Researcher: The target is a bacterial DUF2188 domain-containing protein: MTSPKAHIVQREDGEWVSIIEGNQRASVKVKTQREAYIIQRERFNKASGGEILIHGRDGKIREKNTISPMKDKYPPKG

The starting antibody Fv, numbered sequentially along each chain, is: VH: EVQLQQSGAEVVRSGASVKLSCTASGFTLTGYMVHWVKQRPEKGLEWIGWIFYDGSATYVPKFQGKATMTADTSSNTAYLQLSSLTSEDTAVYYCNALDLRSTSERQYWGQGTLVTVSA VL: DIVMTQSQKFMSTSVGDRVSITCKASQNIGNYLAWYQQKPGQSPKLMIYSASSRHTGVPDRFTGSGSGTDFTLTISNMQSEDLADYFCQQYYNNPLTFGAGTKLELK

Predicted starting complex, target first:
């Protein structure tokens, strides 16, 4: 059981995407790195958590952030 | 010249292991997702998995335990190791590098490596 | 797993013909569909991505169409160099999967 991983990458057109590792399609496409990161972080928080890998323009991984689920912060509403 | 060069054909005994290589020239694997594809004439094409240059890998479930992917940035090379070989592993194995930054699916394919598993 | 079905394994054709190869996905995959060409002894070559976008260098006679579950690759004015195996491939979800292929042959 491996944790899911997402890559935050800037495409040639200048937009930022989140790509779930193992898929070819982008799951998030937005104008800034910060937006892409925040959206993907929220998705991992609401699911089982995961790891976000942020790429520089040269393709190198610049940051790796482990995201935990946020179960206790937002208890279910009836 | 941009290319992915794969290692040469292998004839190996059942039960053994083999390690295949895929070396990029004319570009670096940084920023590319490398994936491996198995092809048997009667069974078609099957994904094995994806690997990124930092060693981060995703495997198709049927290949977990069979395949191990690694990457070496210093030699600009991705590797596929196949263990506990059986006749079902006889196939041509391709590497493919997909540019994660491309909006037009820039990708390169290696020429393929034939692995033949003998009894 | 998403199953990609190419119902015709072989198709006989002639130079100049219009040929249509079909592919059906076992669930809705939107437009996340690629077509690959493969000639004997060669690696696959990407022809169409996003169901209808021609990859760099692919001639205008190759047209991809469809969305959801039903997809078609059409070759107008068939040329001898177009004789090959053609595979559809979905990239909507893991695992990535290919159709079994359709081989074009001369009559």
């Amino acid at each position: 059981m491996t944790s899911p991983k997402a890559h935050i990458v800037q495409r040639e057109d200048g937009e930022w995407v989140s790509i779930i590792e193992g898929n070819q399609r982008a799951s998030v496409k937005v104008k800034t790195q910060r937006e892409a990161y925040i959206i993907q972080r929220e998705r991992f928080n609401k699911a089982s958590g995961g790891e976000i890998l942020i790429h520089g323009r040269d393709g190198k991984i610049r940051e790796k952030n482990t995201i935990s689920p946020m179960k206790d912060k937002y208890p279910p509403k009836g | 010249e941009v290319q992915l060069q794969q290692s040469g054909a292998e004839v190996v005994r059942s039960g053994a292991s083999v390690k295949l290589s895929c070396t990029a020239s004319g570009f670096t694997l940084t920023g590319y997702m490398v994936h491996w594809v198995k092809q048997r004439p009667e069974k078609g094409l099957e994904w094995i998995g994806w690997i990124f240059y930092d060693g981060s890998a995703t495997y198709v479930p049927k290949f977990q335990g069979k395949a191990t992917m690694t990457a070496d940035t210093s030699s600009n090379t991705a590797y596929l190791q196949l263990s506990s070989l059986t006749s079902e592993d006889t196939a041509v194995y391709y590497c493919n590098a997909l540019d994660l930054r491309s909006t037009s699916e820039r990708q390169y394919w290696g020429q393929g490596t034939l692995v033949t598993v003998s009894a | 797993d998403i199953v990609m079905t190419q119902s015709q394994k072989f198709m006989s054709t002639s130079v100049g013909d219009r040929v249509s190869i079909t592919c059906k996905a076992s669930q809705n995959i939107g437009n996340y569909l690629a077509w690959y060409q493969q000639k004997p002894g060669q690696s696959p070559k990407l022809m169409i991505y996003s169901a209808s976008s021609r990859h760099t260098g692919v001639p205008d006679r190759f047209t991809g169409s469809g969305s959801g579950t039903d997809f078609t690759l059409t070759i107008s004015n068939m040329q001898s160099e177009d004789l090959a195996d053609y595979f559809c491939q979905q990239y909507y979800n893991n695992p990535l999967t290919f159709g079994a292929g359709t081989k074009l042959e001369l009559k």

Modeller: All structures and binding effects discussed here are computed predictions, not measurements.

Researcher: What is your verdict on heavy S56R: a help, a hindrance, or neither for binding?

Modeller: Neither, in the prediction. Heavy Ser56, in CDR-H2, hydrogen-bonds to target Glu21. Arginine trades that for a salt bridge to target Glu51 and packing against Lys5 and Leu53, but brings its positive charge near target Lys64. Heavy Asp54 also loses contact with target Ile61. The gains and losses seem to cancel, and the starting design remains the baseline.

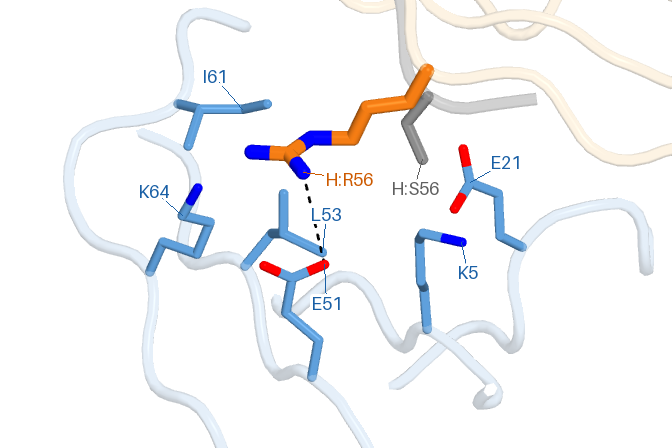
Heavy S56R, with the old side chain gray, the new one orange, and target residues including Glu21, Glu51 and Lys64 blue. These views use one predicted model apiece and draw its polar contacts as dashes; a bond that most other predictions lack is treated as absent in the text.

Researcher: Suppose heavy L100Y and light N93F are introduced. What happens to binding?

Modeller: It is predicted to weaken. Heavy Leu100, in CDR-H3, rests against target Val9 and Ile19, and its backbone hydrogen-bonds to Arg11. Tyrosine keeps only the Val9 contact. Light position 93, in CDR-L3, just grazes target Asn23 and Arg25 with either side chain. That points to the heavy mutation, though the pair doesn't isolate it.

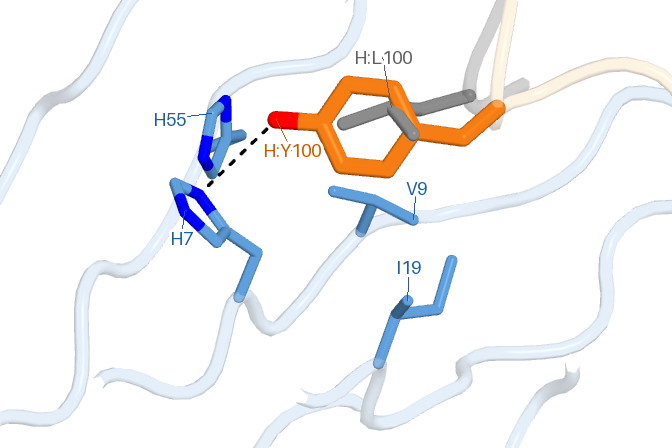
Heavy L100Y beside target His7, Val9, Ile19 and His55.

Researcher: Any binding penalty from heavy M33A with light Y92W?

Modeller: None; it's a predicted bonus, and this design becomes the baseline. In CDR-H1, alanine gives up the methionine's contact with target His7. In CDR-L3, tryptophan keeps the tyrosine's packing and backbone hydrogen bond to target Arg25, and its broader ring may suit the flat, charged end of arginine. Light Asn93 gains a hydrogen bond to that arginine, and heavy Trp50 now touches target Ile19. Neither mutation can take the credit alone.

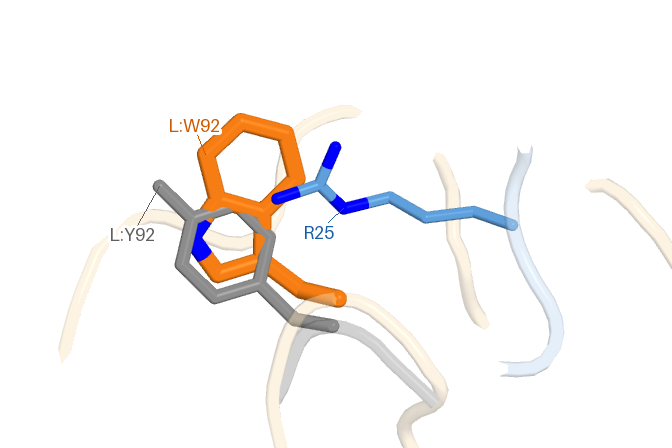
Light Y92W beside target Arg25.

Researcher: Characterise the binding outcome of heavy S102E.

Modeller: Severely impaired binding, as modelled. Heavy Ser102, in CDR-H3, only brushes target Arg11 and Glu12. Glutamate places a negative charge near that Glu12, so repulsion is a likely cause. Heavy Thr103 also loses contact with target Asp13, and light Asn94 loses a hydrogen bond to target Asn23.

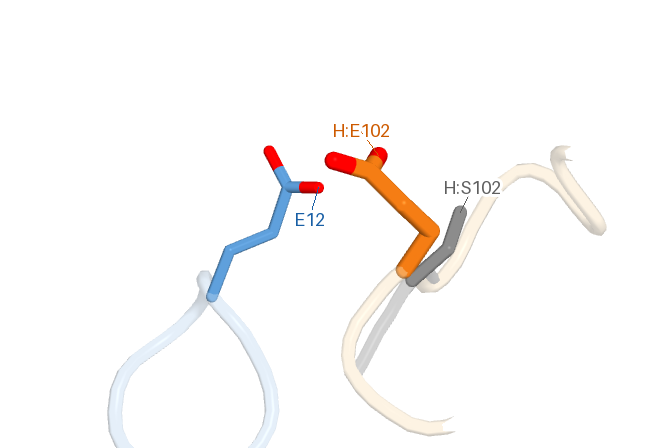
Heavy S102E beside target Glu12.

Researcher: How does heavy R101H change affinity for the target?

Modeller: It is expected to lower it. In the baseline, this CDR-H3 arginine lies against target Val9 and Gly59 and hydrogen-bonds to the backbone of Asp58. Histidine retains only the main-chain hydrogen bond with target Glu12, perhaps because it lacks the reach for the rest.

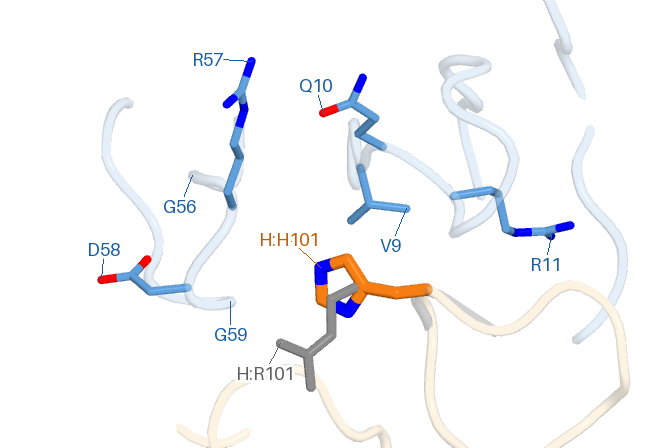
Heavy R101H with target residues including Val9, Asp58 and Gly59.

Researcher: Does the heavy F52Y design bind less well than the baseline?

Modeller: No, it is predicted to bind better. Heavy Phe52, in CDR-H2, sits against target His7, His55 and Ile61. Tyrosine preserves that packing and adds hydrogen bonds to target His55 and the backbone of Gly59, although heavy Trp50 loses contact with target Asn23. The hydroxyl apparently finds polar partners without displacing the ring. This mutation joins the baseline.

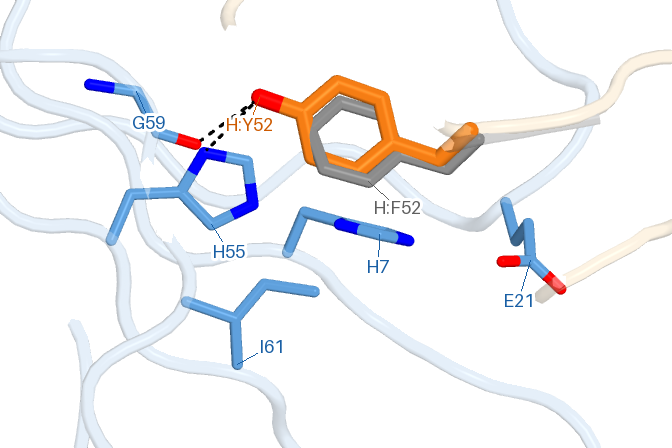
Heavy F52Y with target His7, His55, Gly59 and Ile61.

Researcher: Is heavy L100F a help, a hindrance, or neither?

Modeller: A hindrance, by prediction. Phenylalanine keeps the leucine's contacts with target Val9, Ile19 and Arg11, and also reaches His7 and His55. However, heavy Tyr52 loses its hydrogen bond to target His55. The larger ring may crowd that neighbouring interaction, so touching more of the target need not mean a better fit.

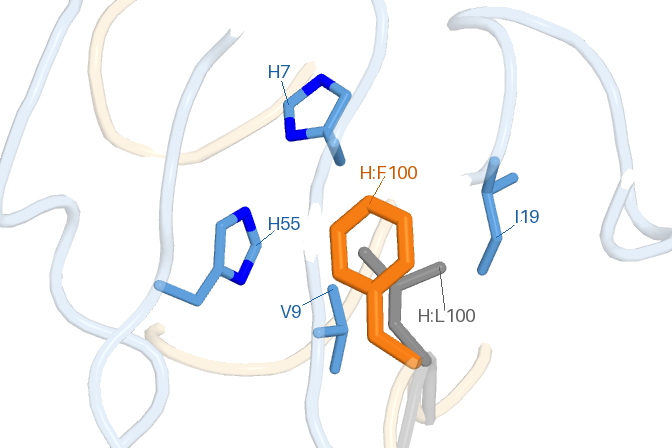
Heavy L100F among target His7, Val9, Ile19 and His55.

Researcher: Suppose heavy L100E goes in. What happens to binding?

Modeller: It is predicted to weaken sharply. This design has no reliable bound arrangement, so its contacts are unknown. The leucine lies on target Val9 and Ile19, and burying a charge against those hydrophobic side chains would plausibly be costly.

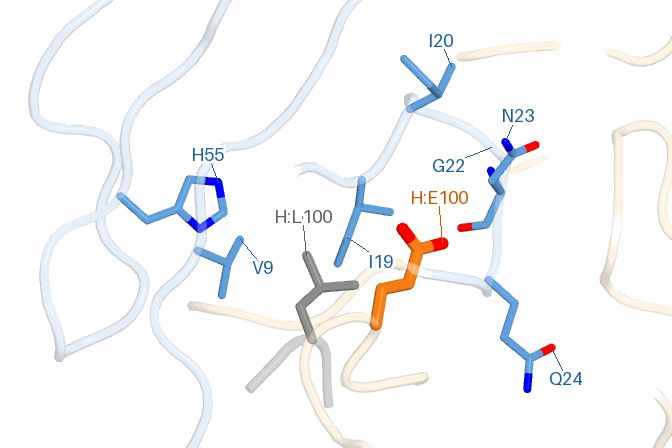
Heavy L100E laid onto the baseline's pose, with target residues including Val9 and Ile19.

Researcher: Any binding penalty from heavy T30S with heavy Y52R?

Modeller: Yes, a large predicted penalty. In CDR-H1, serine exchanges the threonine's packing against target Gly59 and Lys60 for a hydrogen bond to the backbone of Asp58. Heavy Arg52 still touches target His7 and bonds to the Gly59 backbone, but loses the tyrosine's hold on His55 and Ile61. The hydrogen bond from heavy Glu105 to target Gln24 also goes. The missing ring may matter, but the mutations' effects can't be separated.

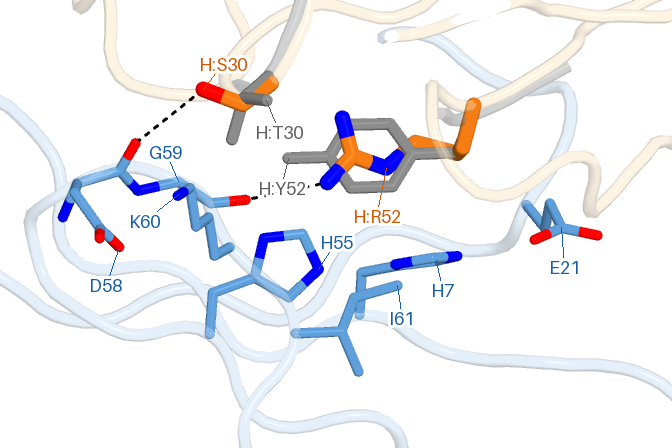
Heavy Y52R and T30S with target residues including His7, His55, Asp58 and Gly59.

Researcher: Characterise the binding outcome of heavy R101F with light Y91K.

Modeller: Greatly impaired binding, as computed. In this baseline, heavy Arg101 makes only its main-chain bond with target Glu12; phenylalanine keeps it and adds contact with Val9 and Gly59. In CDR-L3, light Tyr91 lies against target Gln24 and Arg25, whereas lysine keeps Gln24 but meets Arg25 only backbone to backbone. CDR-H3 also loses contacts with target Ile19, Arg11 and Gln24. A positive charge near Arg25 may be unwelcome, though either mutation could be responsible.

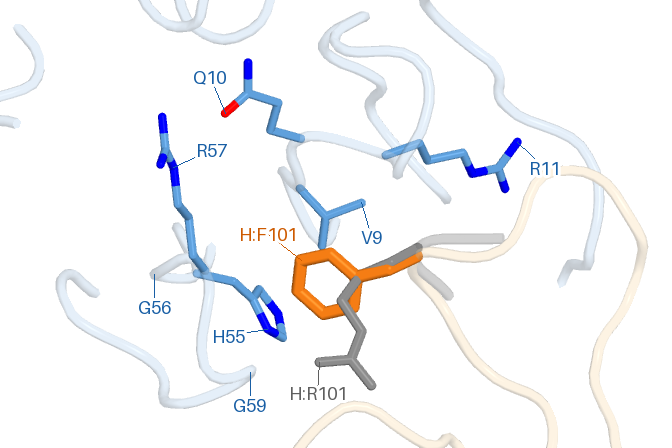
Heavy R101F with target residues including Val9, Arg11 and Gly59.

Researcher: How do heavy Y52F and heavy D54E together change affinity?

Modeller: They are predicted to lower it. Returning to phenylalanine keeps the ring contacts but removes the hydrogen bonds to target His55 and Gly59, undoing the earlier gain. Nearby in CDR-H2, glutamate still touches target Ile61 but lacks the aspartate's salt bridge to Lys64. Heavy Tyr53 also loses its packing against target Lys60 and its bond to the Ile61 backbone.

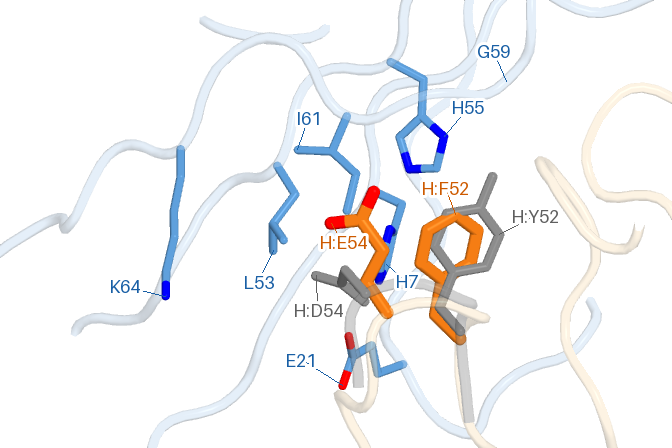
Heavy Y52F and D54E with target residues including His55, Gly59, Ile61 and Lys64.

Researcher: Does the design with heavy Y52H and light W92Q bind less well than the baseline?

Modeller: Yes, far less well in the prediction. Histidine still sits against target His7, His55 and Ile61, but without the tyrosine's hydrogen bonds. Glutamine keeps the backbone bond to target Arg25 but loses the tryptophan's packing, and light Asn93 no longer bonds to that arginine. Both sites plausibly prefer their larger aromatic residues.

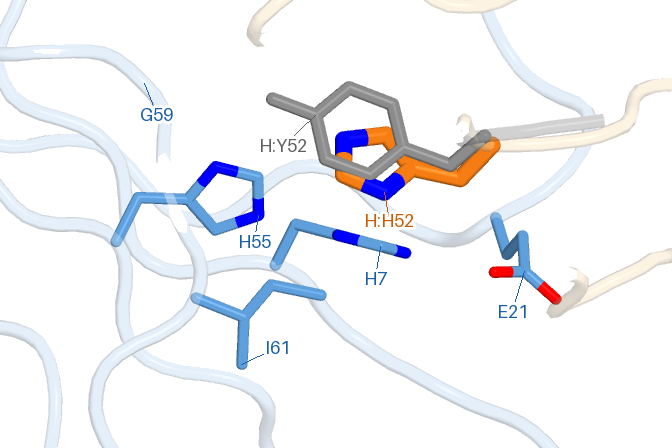
Heavy Y52H with target His7, His55, Gly59 and Ile61.

Researcher: Your verdict on heavy S104N with light N94L: a help, a hindrance, or neither?

Modeller: A predicted help, and both enter the baseline. Heavy Ser104, in CDR-H3, hardly reaches target Glu12, and asparagine makes no lasting contact. In CDR-L3, leucine gives up the hydrogen bonds of light Asn94 to target Asn23 but still rests on Gly22 and Asn23. That Asn23 gains a bond with the backbone of light Trp92 and contact with light Leu96, while the heavy chain loses hydrogen bonds to target Lys5, Glu12 and Gln24. CDR-L3 may settle more snugly, but these mixed changes don't fully explain the gain or assign it to either mutation.

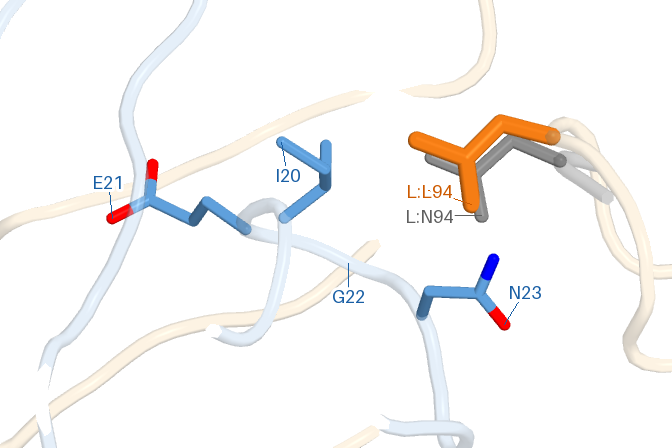
Light N94L beside target Ile20, Glu21, Gly22 and Asn23.

Researcher: Suppose light Y91F is introduced. What happens to binding?

Modeller: Little change is expected. Phenylalanine lies against target Gln24 and Arg25 just as tyrosine does, which suggests the hydroxyl is dispensable here. Heavy Ser56 gains hydrogen bonds to target Lys5 and Glu21 without evident benefit. The baseline keeps light Tyr91.

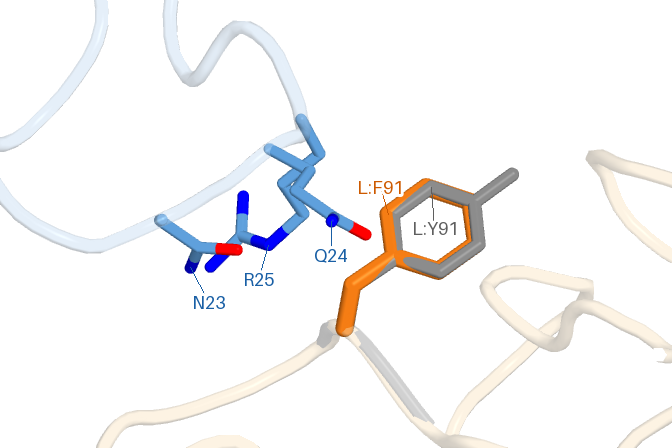
Light Y91F beside target Asn23, Gln24 and Arg25.

Researcher: Any binding penalty from heavy Y52Q with heavy R106K?

Modeller: Yes, a steep one, as modelled. Glutamine touches target His7 and hydrogen-bonds to it and His55, but loses the tyrosine's packing on His55 and Ile61 and its bond to Gly59. In CDR-H3, lysine drops the arginine's salt bridge to target Glu12 despite having the same charge. New contacts from heavy Ser56 and Thr103 apparently can't compensate, nor can the separation of heavy Asp99 from the like-charged target Glu12.

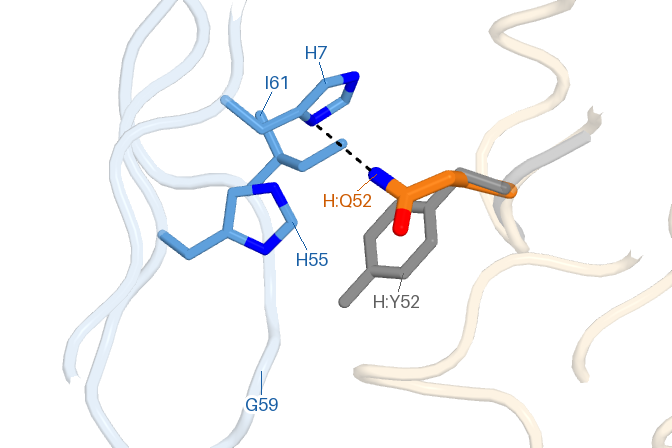
Heavy Y52Q with target His7, His55, Gly59 and Ile61.

Researcher: Characterise the binding outcome of heavy G31D with light L96M.

Modeller: Strongly impaired binding is predicted. Heavy Gly31, in CDR-H1, only skims target Gly59, while light Leu96, in CDR-L3, rests against target Asn23 and Gln24. The mutated design can't be placed on the target with confidence, so contacts don't explain the loss.

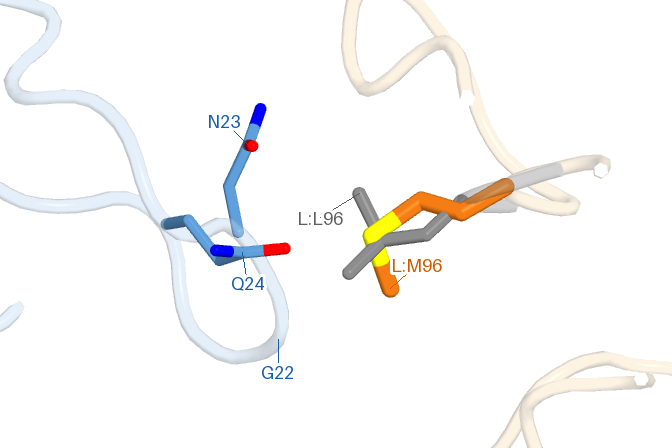
Light L96M laid onto the baseline's pose, beside target Gly22, Asn23 and Gln24.

Researcher: How do heavy D54Y and light L96Y change affinity?

Modeller: They are expected to lower it greatly. Heavy Tyr54 keeps the aspartate's contact with target Ile61 and adds Lys60. Light Tyr96 extends the leucine's packing to target Gly22 and hydrogen-bonds to the backbone from Gly22 to Gln24. Yet light Gln89 loses its bond to target Gln24, and light Trp92 its backbone bond to target Asn23. The added bulk may disturb an existing fit.

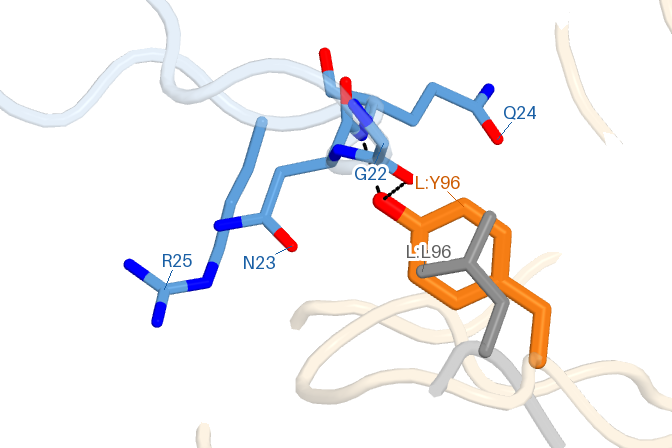
Light L96Y beside target Gly22, Asn23, Gln24 and Arg25.

Researcher: Does the design with heavy W50K and heavy L98Y bind less well than the baseline?

Modeller: Yes, much less well, by prediction. Heavy Trp50, in CDR-H2, covers target His7, Glu21 and Gly22, and heavy Leu98, in CDR-H3, touches target Gln24. No dependable pose emerges for the mutated design. Losing a broad ring or crowding Gln24 could each hurt, but both explanations are conjecture.

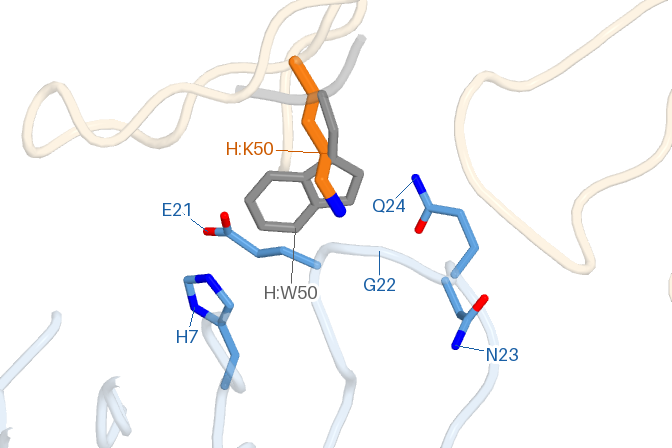
Heavy W50K laid onto the baseline's pose, with target residues including His7, Glu21 and Gly22.

Researcher: Which design is best overall?

Modeller: The one carrying heavy M33A, F52Y and S104N with light Y92W and N94L. It is predicted to bind far better than the start, with a confidently modelled interface: VH: EVQLQQSGAEVVRSGASVKLSCTASGFTLTGYAVHWVKQRPEKGLEWIGWIYYDGSATYVPKFQGKATMTADTSSNTAYLQLSSLTSEDTAVYYCNALDLRSTNERQYWGQGTLVTVSA VL: DIVMTQSQKFMSTSVGDRVSITCKASQNIGNYLAWYQQKPGQSPKLMIYSASSRHTGVPDRFTGSGSGTDFTLTISNMQSEDLADYFCQQYWNLPLTFGAGTKLELK

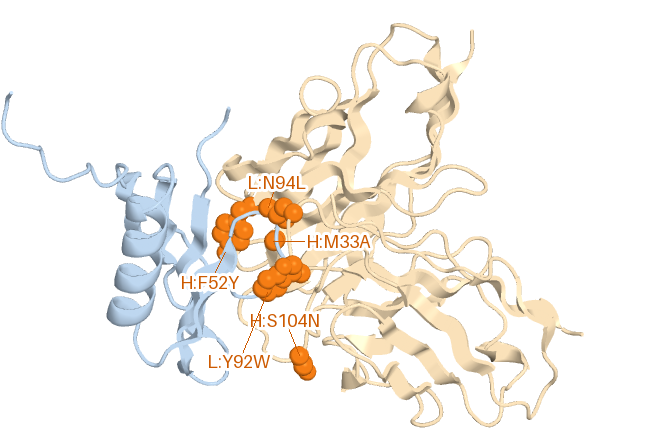
The final complex, with the target pale blue, the binder pale orange, and side chains that differ from the start as orange spheres.

Researcher: What does this target want from a binder?

Modeller: The predictions favor tyrosine at heavy 52, with its ring against target His7, His55 and Ile61 and hydrogen bonds to His55 and Gly59. That is the only gain traced to a single mutation. In CDR-H3 they favor leucine at heavy 100, over target Val9 and Ile19, and arginine rather than histidine at heavy 101.

On the light chain, they favor aromatic residues beside target Gln24 and Arg25, with tyrosine or phenylalanine at 91 and tryptophan at 92, and leucines at 94 and 96 along the target's Gly22 to Gln24 loop. Most of that rests on paired mutations, as does the case for keeping heavy Trp50 and the salt bridge from heavy Arg106 to target Glu12.

They disfavor added negative charge near target Glu12, an acidic or aromatic residue at heavy 100, and extra bulk that gains contacts at the expense of its neighbours' hydrogen bonds.